# Fitting an antibody to an archaeal TusA family sulfurtransferase

The target, a sulfurtransferase of the TusA family from Archaea, presents a mixed surface: an aromatic ring and several leucines lie among acidic and basic side chains. A binder must cover nonpolar atoms without leaving the neighbouring charges cut off from both water and partners. All structures and binding outcomes here are computed predictions, not laboratory measurements.

Target sequence: MRSDDFLDVKGKTCPMPVLLTKKKIKTLEPGKILEIIGDFPPAKKNIQNFLNINGHEVLDIQEEEGVYHIYTKKEG

Starting antibody Fv: VH: QVQLVESGGGVVQPGRSLRLSCAASGFTFSDYSMHWVRQAPGKGLEWVAVIDHISGNTYSVDSVKGRFTISRDNSKNTLFLQMNSLRAEDTAVYYCAKKKGPSNPFDNRLVWGQGTTVTVSS VL: QSVLTQPPSVSAAPGQKVTISCSGSSSSKGSDYVSWYQQLPGTAPKLLIYDNDKRPSGIPDRFSGSKSGTSTTLGITGLQTGDEADYYCGTGDRRRMRVVFGGGTKLTVL

Here is the predicted structure of the unmutated complex.
Amino acid sequence: MRSDDFLDVKGKTCPMPVLLTKKKIKTLEPGKILEIIGDFPPAKKNIQNFLNINGHEVLDIQEEEGVYHIYTKKEG
Amino acid sequence: QVQLVESGGGVVQPGRSLRLSCAASGFTFSDYSMHWVRQAPGKGLEWVAVIDHISGNTYSVDSVKGRFTISRDNSKNTLFLQMNSLRAEDTAVYYCAKKKGPSNPFDNRLVWGQGTTVTVSS
Amino acid sequence: QSVLTQPPSVSAAPGQKVTISCSGSSSSKGSDYVSWYQQLPGTAPKLLIYDNDKRPSGIPDRFSGSKSGTSTTLGITGLQTGDEADYYCGTGDRRRMRVVFGGGTKLTVL
């Protein structure tokens, strides 16, 4: 899946993956797609919760060998 | 308008260290990912490293991993490249570069400084 | 590692058109957005084209970009002697977390 921007949070643990996701998605125009790359399983769920609560659509999640790729569309 | 001024180049022996600086002006420095790109004499462009303005993550070409460190000081509008364990093949003009717009750190829309020369020879 | 291949040189007479190709294997999930840079002798590179076909402000419309499949092309019409330079394509490889440049093409205006 194609993205307009990305955020790499591999190696980071809570609360940093969600905090960096919040900071990064503010920089996108509405309708743009952000790819979030991480490797800490508890943060995978927390990122999804943050996105859902704030109305950013989760388009796809891909995962291979403990590295997840979350694709989200900025609300607007 | 946008100005990127590199400094800190010089002639050094193999195994030694240098620290390059890039003074930035004419834009909000903290809003942009910043790059180093080098060009060996008579050769093409080689990307060296980037620092992401949001995460602070750094990425570099394999040949410099473990030897070069990109960093920034947003309070001084300055980008740095710490170059350790220098080798002859590191001889090049080193360019500081800024992305043209705020976007992902690998968006290749670069605006370049004039470069500083590093020569590594015995 | 991704590799971008350019012809090492091209030449044409003033007033003519040239094209410079940039081809490479893209990763199945990577971006194929390509930028082009002009490097005049003794100077830093300058952005000519971004996002395959877009010109920054101040770049004449005789410089153009296009993409077909995995190949991207810089076109230069109405060649002038001042266009004699090295030209580089570049792209981001988000999968490998790096930026890649082509080997460069020397344009000679005869």

H: and L: mark the antibody's heavy and light chains, each numbered sequentially; target residues have no prefix. Each mutant is compared with the parent sequence, the best design so far.

## H:Asn104 to Arg and L:Lys29 to Asn

In CDR-H3, H:Asn104 rests against target Phe6 and hydrogen-bonds to Asp5 through its own backbone. L:Lys29, in CDR-L1, grazes Met1. How should these changes affect complex formation?

Result: It is predicted to be disfavoured. No reliable binding pose emerges, and this mutant alone cannot separate the two changes.

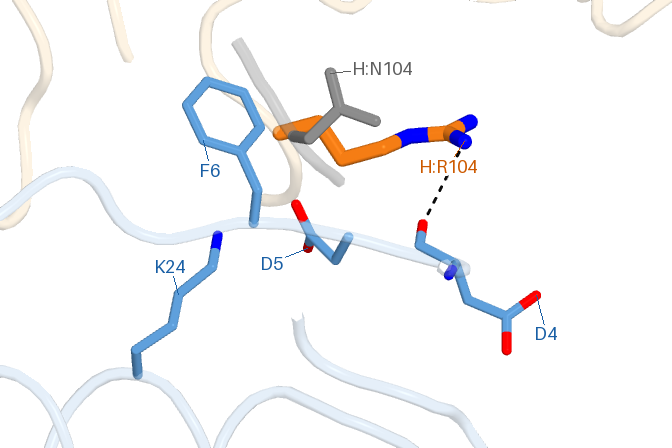
H:Asn104 to Arg, with the old side chain gray, the new one orange, and target Asp4, Asp5, Phe6 and Lys24 blue. Here and below, any dashes link polar atoms that lie close in one sampled model; the text goes by what most predictions agree on, which may be fewer bonds.

## H:Ser55 to Met and H:Pro105 to Trp

H:Ser55, in CDR-H2, brushes target Leu7, Asp8, Lys12 and Leu20, while H:Pro105, in CDR-H3, lies against Phe6. Does this mutant retain, exceed or fall short of the parent sequence's binding?

Result: Predicted binding falls short, with no dependable pose. Either larger side chain could crowd the interface.

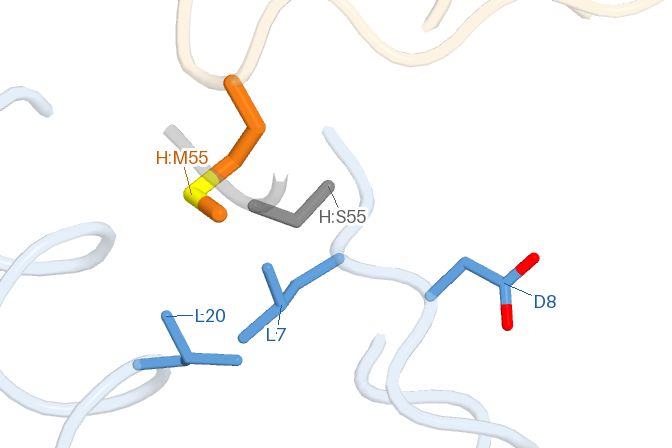
H:Ser55 to Met, beside target Leu7, Asp8 and Leu20.

## L:Arg94 to Leu

This CDR-L3 arginine hydrogen-bonds to the backbone and side chain of target Ser3 and leans on Phe6. What affinity change is expected?

Result: A predicted decrease, and the complex becomes uncertain. Leucine suits an aromatic neighbour, but its side chain cannot form hydrogen bonds, which probably explains the loss.

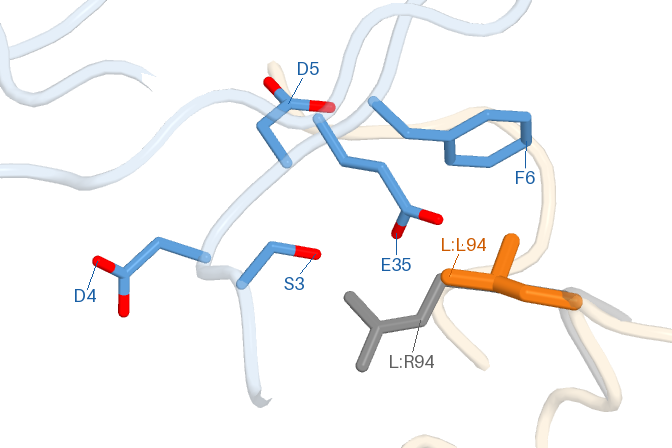
L:Arg94 to Leu, overlaid on the parent pose near target Ser3, Phe6 and Glu35.

## H:Asn104 to Gly and L:Lys29 to Asn

H:Asn104 contacts target Asp5 and Phe6, and L:Lys29 just reaches Met1. Is this mutant an improvement?

Result: No; predicted binding is about the same, so the parent sequence stays. H:Gly104 keeps the backbone bond to Asp5 but leaves Phe6, and L:Asn29 has no stable contact. H:Tyr59 and L:Met97 stop packing against Asp8. Since the first mutant also carries L:Asn29, glycine appears better tolerated than arginine here, perhaps because less bulk lets the backbone approach Asp5.

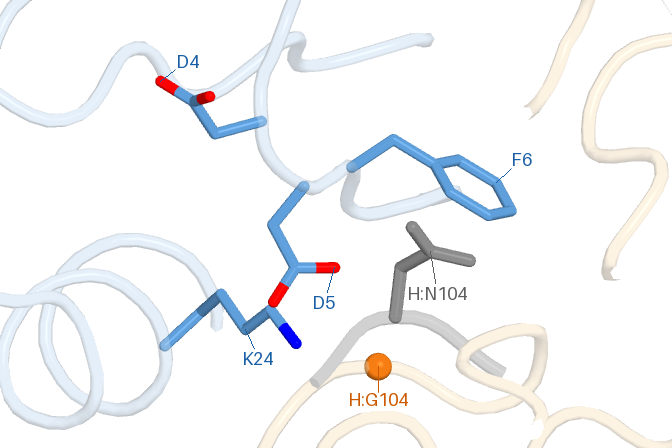
H:Asn104 to Gly, near target Asp4, Asp5, Phe6 and Lys24.

## H:Asn108 to Leu

H:Asn108, in CDR-H3, makes no lasting contact with the target. Does the antibody bind better with leucine?

Result: Yes, it is predicted to bind better, and the change is carried forward. Leucine also stays off the target, and H:Tyr59 loses its packing against Asp8, so the contacts do not explain the gain.

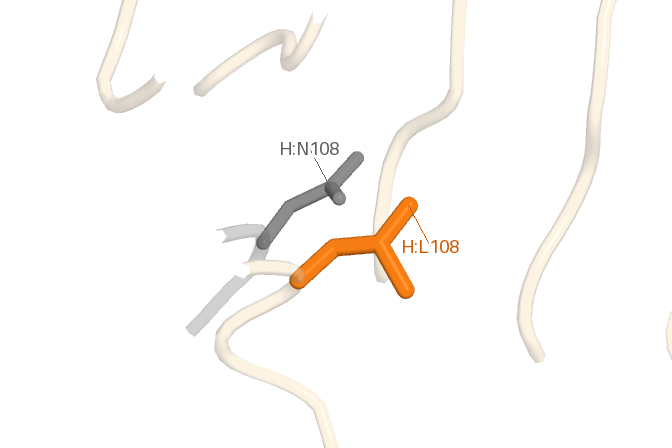
H:Asn108 to Leu, with no target residue close enough to draw.

## H:Ser55 to Lys

H:Ser55 lightly touches target Leu7, Asp8, Lys12 and Leu20. Would you keep a lysine here or drop it?

Result: Drop it; predicted binding suffers greatly, and no clear pose remains. Although Asp8 offers an opposite charge, lysine may be too long for the space or be repelled by Lys12.

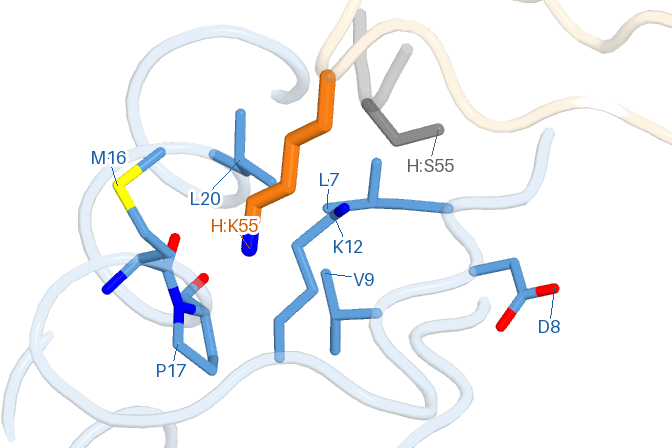
H:Ser55 to Lys, overlaid on the parent pose near target Leu7, Asp8, Lys12 and Leu20.

## H:Asn104 to Arg and H:Asp107 to Thr

H:Asn104 now lies against both target Asp5 and Phe6, with its backbone bonded to Asp5. H:Asp107, also in CDR-H3, has no consistent target contact. What happens to complex formation?

Result: It is predicted to be strongly disfavoured, with no trustworthy pose. Both mutants containing H:Arg104 fare badly, which casts suspicion on it, though removing H:Asp107 may contribute.

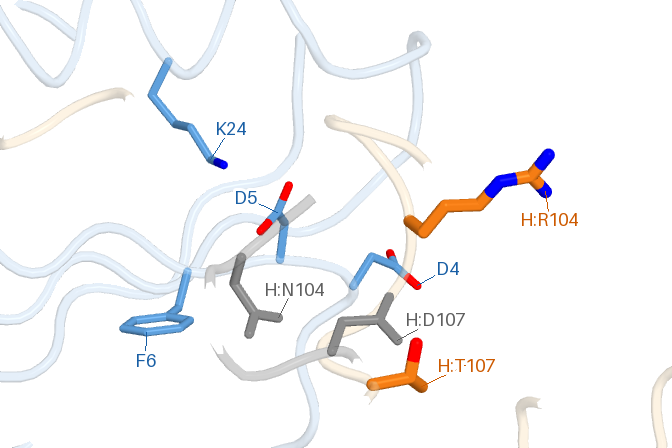
H:Asn104 to Arg and H:Asp107 to Thr, overlaid on the parent pose near target Asp4, Asp5, Phe6 and Lys24.

## H:Ser55 to Asp

The serine skims target Leu7, Asp8, Lys12 and Leu20. Does aspartate retain, exceed or fall short of the parent sequence's binding?

Result: It falls far short in the prediction, and the pose is unresolved. With both charges faring poorly, a likely reason is that the leucines hinder solvation while either charge meets a like one, here Asp8.

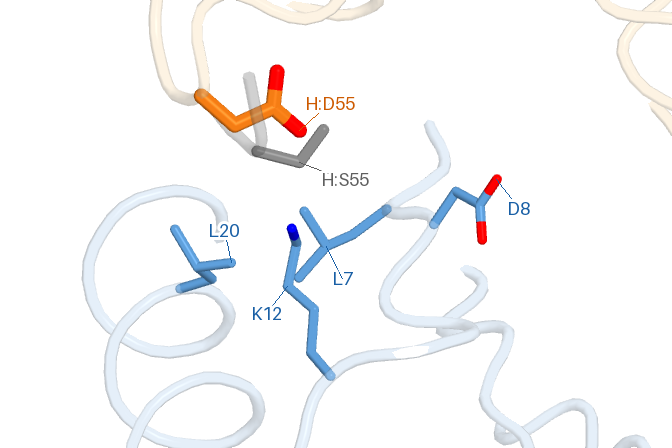
H:Ser55 to Asp, among target Leu7, Asp8, Lys12 and Leu20.

## H:Ser55 to Thr and L:Lys29 to Asn

H:Ser55 grazes the same four target residues, while L:Lys29 now has no steady partner on the target. What affinity change do you expect?

Result: A large predicted increase, and both changes are kept. H:Thr55 settles against Leu7, L:Asn29 makes no lasting contact, and L:Tyr33 loses its hydrogen bond to Arg2. Threonine's extra methyl plausibly fills a small nonpolar gap, although neither change is tested alone.

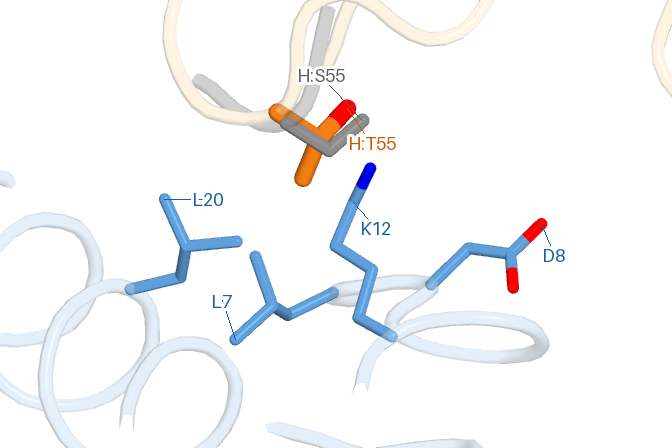
H:Ser55 to Thr, among target Leu7, Asp8, Lys12 and Leu20.

## H:Asp52 to Asn

This CDR-H2 aspartate has no persistent target contact. Does its neutral amide counterpart improve binding?

Result: No, a large regression is predicted, with no reliable pose. Target contacts offer no explanation; the carboxylate may help to hold the antibody's loops in shape.

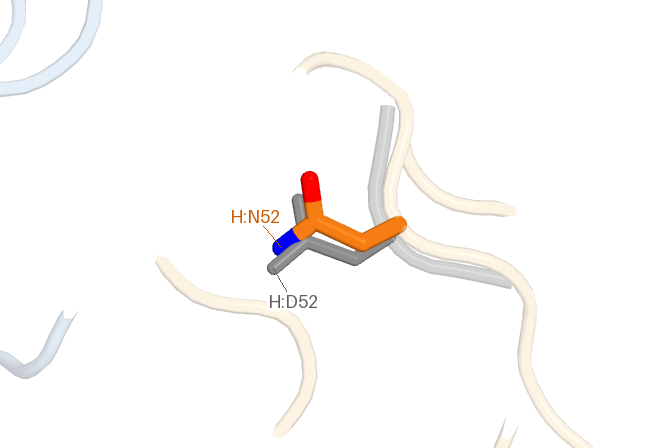
H:Asp52 to Asn, overlaid on the parent pose, with no target residue close enough to draw.

## H:Ser103 to Ala and H:Pro105 to Gln

In CDR-H3, H:Ser103 brushes target Asp5 and Lys24, and H:Pro105 rests on Phe6. Does the mutant bind better?

Result: No, predicted binding is worse. H:Ala103 has no stable contact, and H:Gln105 only skims Phe6. The missing hydroxyl, a more polar neighbour for the ring, or both could be responsible.

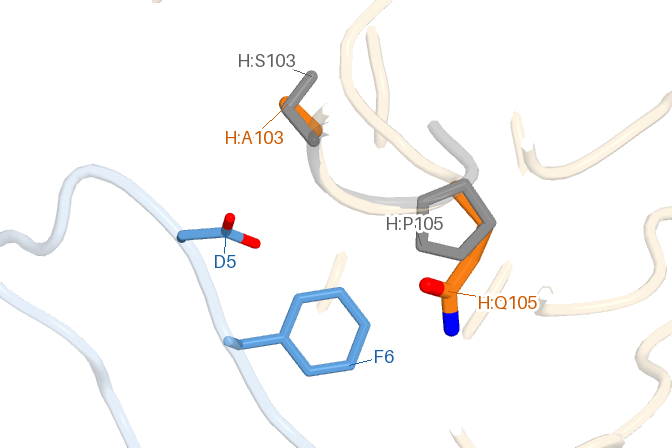
H:Pro105 to Gln and H:Ser103 to Ala, near target Asp5 and Phe6.

## H:Thr55 to Ala and L:Asn29 to Tyr

H:Thr55 sits against target Leu7, whereas L:Asn29 lacks a regular contact. Would you keep or drop this mutant?

Result: Drop it; modelled binding suffers badly. H:Ala55 makes only the glancing contacts that serine made, and L:Tyr29 gains no steady ones. This supports a role for threonine's fit against Leu7, though the tyrosine could also carry a cost.

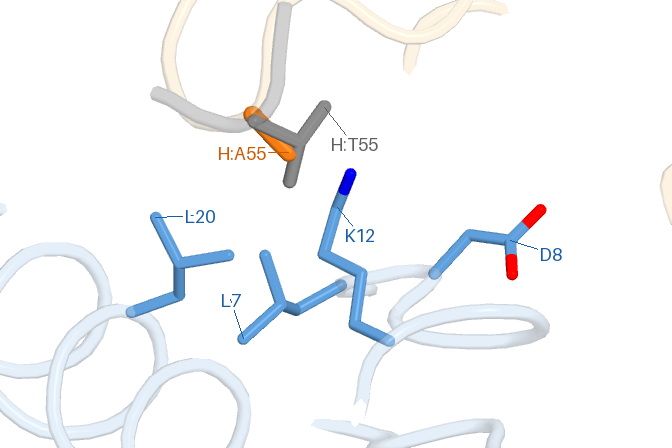
H:Thr55 to Ala, among target Leu7, Asp8, Lys12 and Leu20.

## H:Lys100 to Glu and H:Pro105 to Leu

H:Lys100, in CDR-H3, has no sustained target contact, and H:Pro105 meets Phe6. What do you predict for complex formation?

Result: It is predicted to be favoured, and both changes join the parent sequence. H:Leu105 keeps the Phe6 contact, while H:Glu100 stays off the target. Leucine may suit the ring better than polar glutamine or bulky tryptophan, but each comes with a second change, so the credit is uncertain.

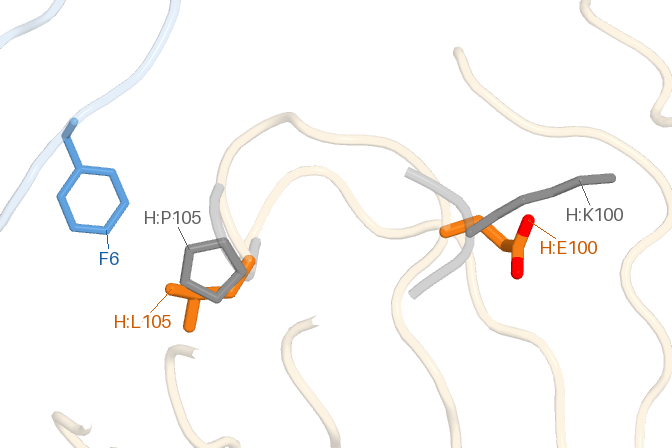
H:Pro105 to Leu and H:Lys100 to Glu, with target Phe6.

## H:Pro102 to Arg

This CDR-H3 proline just reaches target Asp5 and Thr27. Does arginine retain, exceed or fall short of the parent sequence's binding?

Result: It is predicted to exceed it, and the change is kept. Arginine forms no steady target contact, so the cause is unclear; altered loop shape or overall charge might matter.

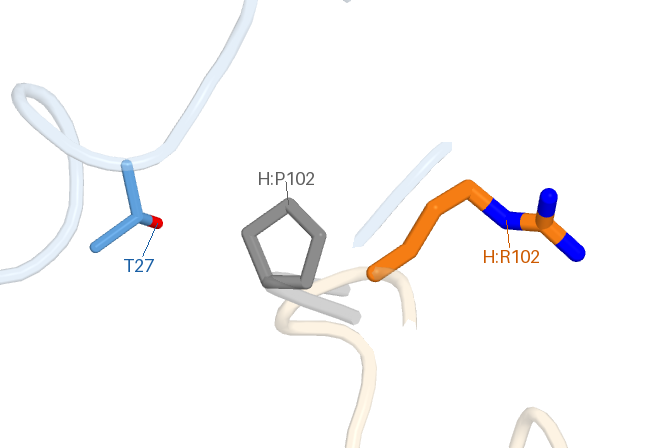
H:Pro102 to Arg, near target Thr27.

## H:Ser103 to Tyr and L:Ser31 to Gln

H:Ser103 now hydrogen-bonds to target Asp5 and Thr27, rests against Thr27, and bonds through its backbone to Lys24. L:Ser31, in CDR-L1, has no stable contact. Is this mutant an improvement?

Result: No, a predicted regression. H:Tyr103 still lies against Thr27 but loses the hydrogen bonds. L:Gln31 gains a hydrogen bond and packing with Arg2, apparently too little to compensate.

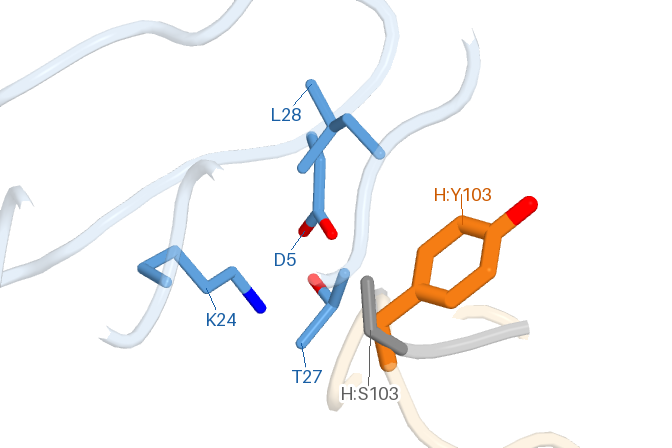
H:Ser103 to Tyr, near target Asp5, Lys24, Thr27 and Leu28.

## What this target wants from a binder

The best design carries H:Ser55 to Thr, H:Lys100 to Glu, H:Pro102 to Arg, H:Pro105 to Leu, H:Asn108 to Leu and L:Lys29 to Asn. It is predicted to bind far better than the start, through a confidently modelled interface.

Final sequence: VH: QVQLVESGGGVVQPGRSLRLSCAASGFTFSDYSMHWVRQAPGKGLEWVAVIDHITGNTYSVDSVKGRFTISRDNSKNTLFLQMNSLRAEDTAVYYCAKKEGRSNLFDLRLVWGQGTTVTVSS VL: QSVLTQPPSVSAAPGQKVTISCSGSSSSNGSDYVSWYQQLPGTAPKLLIYDNDKRPSGIPDRFSGSKSGTSTTLGITGLQTGDEADYYCGTGDRRRMRVVFGGGTKLTVL

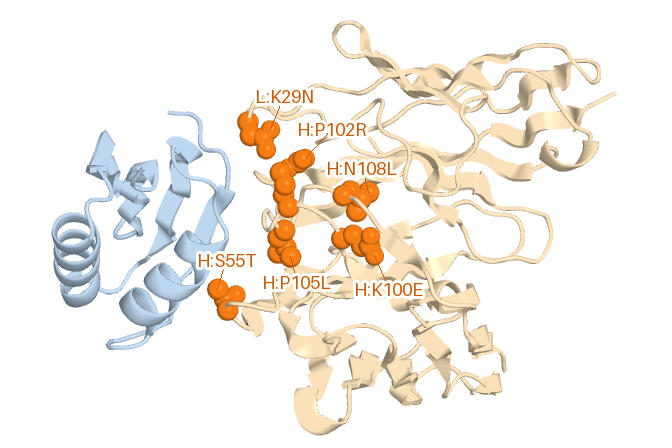
The final complex, with the target pale blue, the antibody pale orange, and side chains that differ from the start as orange spheres.

The predictions favour surrounding target Phe6 with nonpolar surface from H:Leu105, H:Phe106 and L:Met97. L:Arg94 joins them while hydrogen-bonding to Ser3 and forming a salt bridge with Glu35. In CDR-H2, nonpolar H:Ile54 lies against Lys23 and Lys24, and the best designs have small, uncharged H:Thr55.

Neutral polar residues supply further hydrogen bonds: H:Ser103 to Asp5, Lys24 and Thr27, H:Asn104 to Asp4 and Asp5, and H:Asn57 and H:Tyr59 to Asp8. The predictions also favour H:Asp52, H:Arg102 and H:Leu108, despite their lack of steady target contacts.

They argue against a charge in place of H:Thr55 and against leucine in place of L:Arg94. Less certainly, because the changes come in pairs, they disfavour replacing H:Ser103, putting arginine in place of H:Asn104, or using a polar or very bulky residue in place of H:Leu105.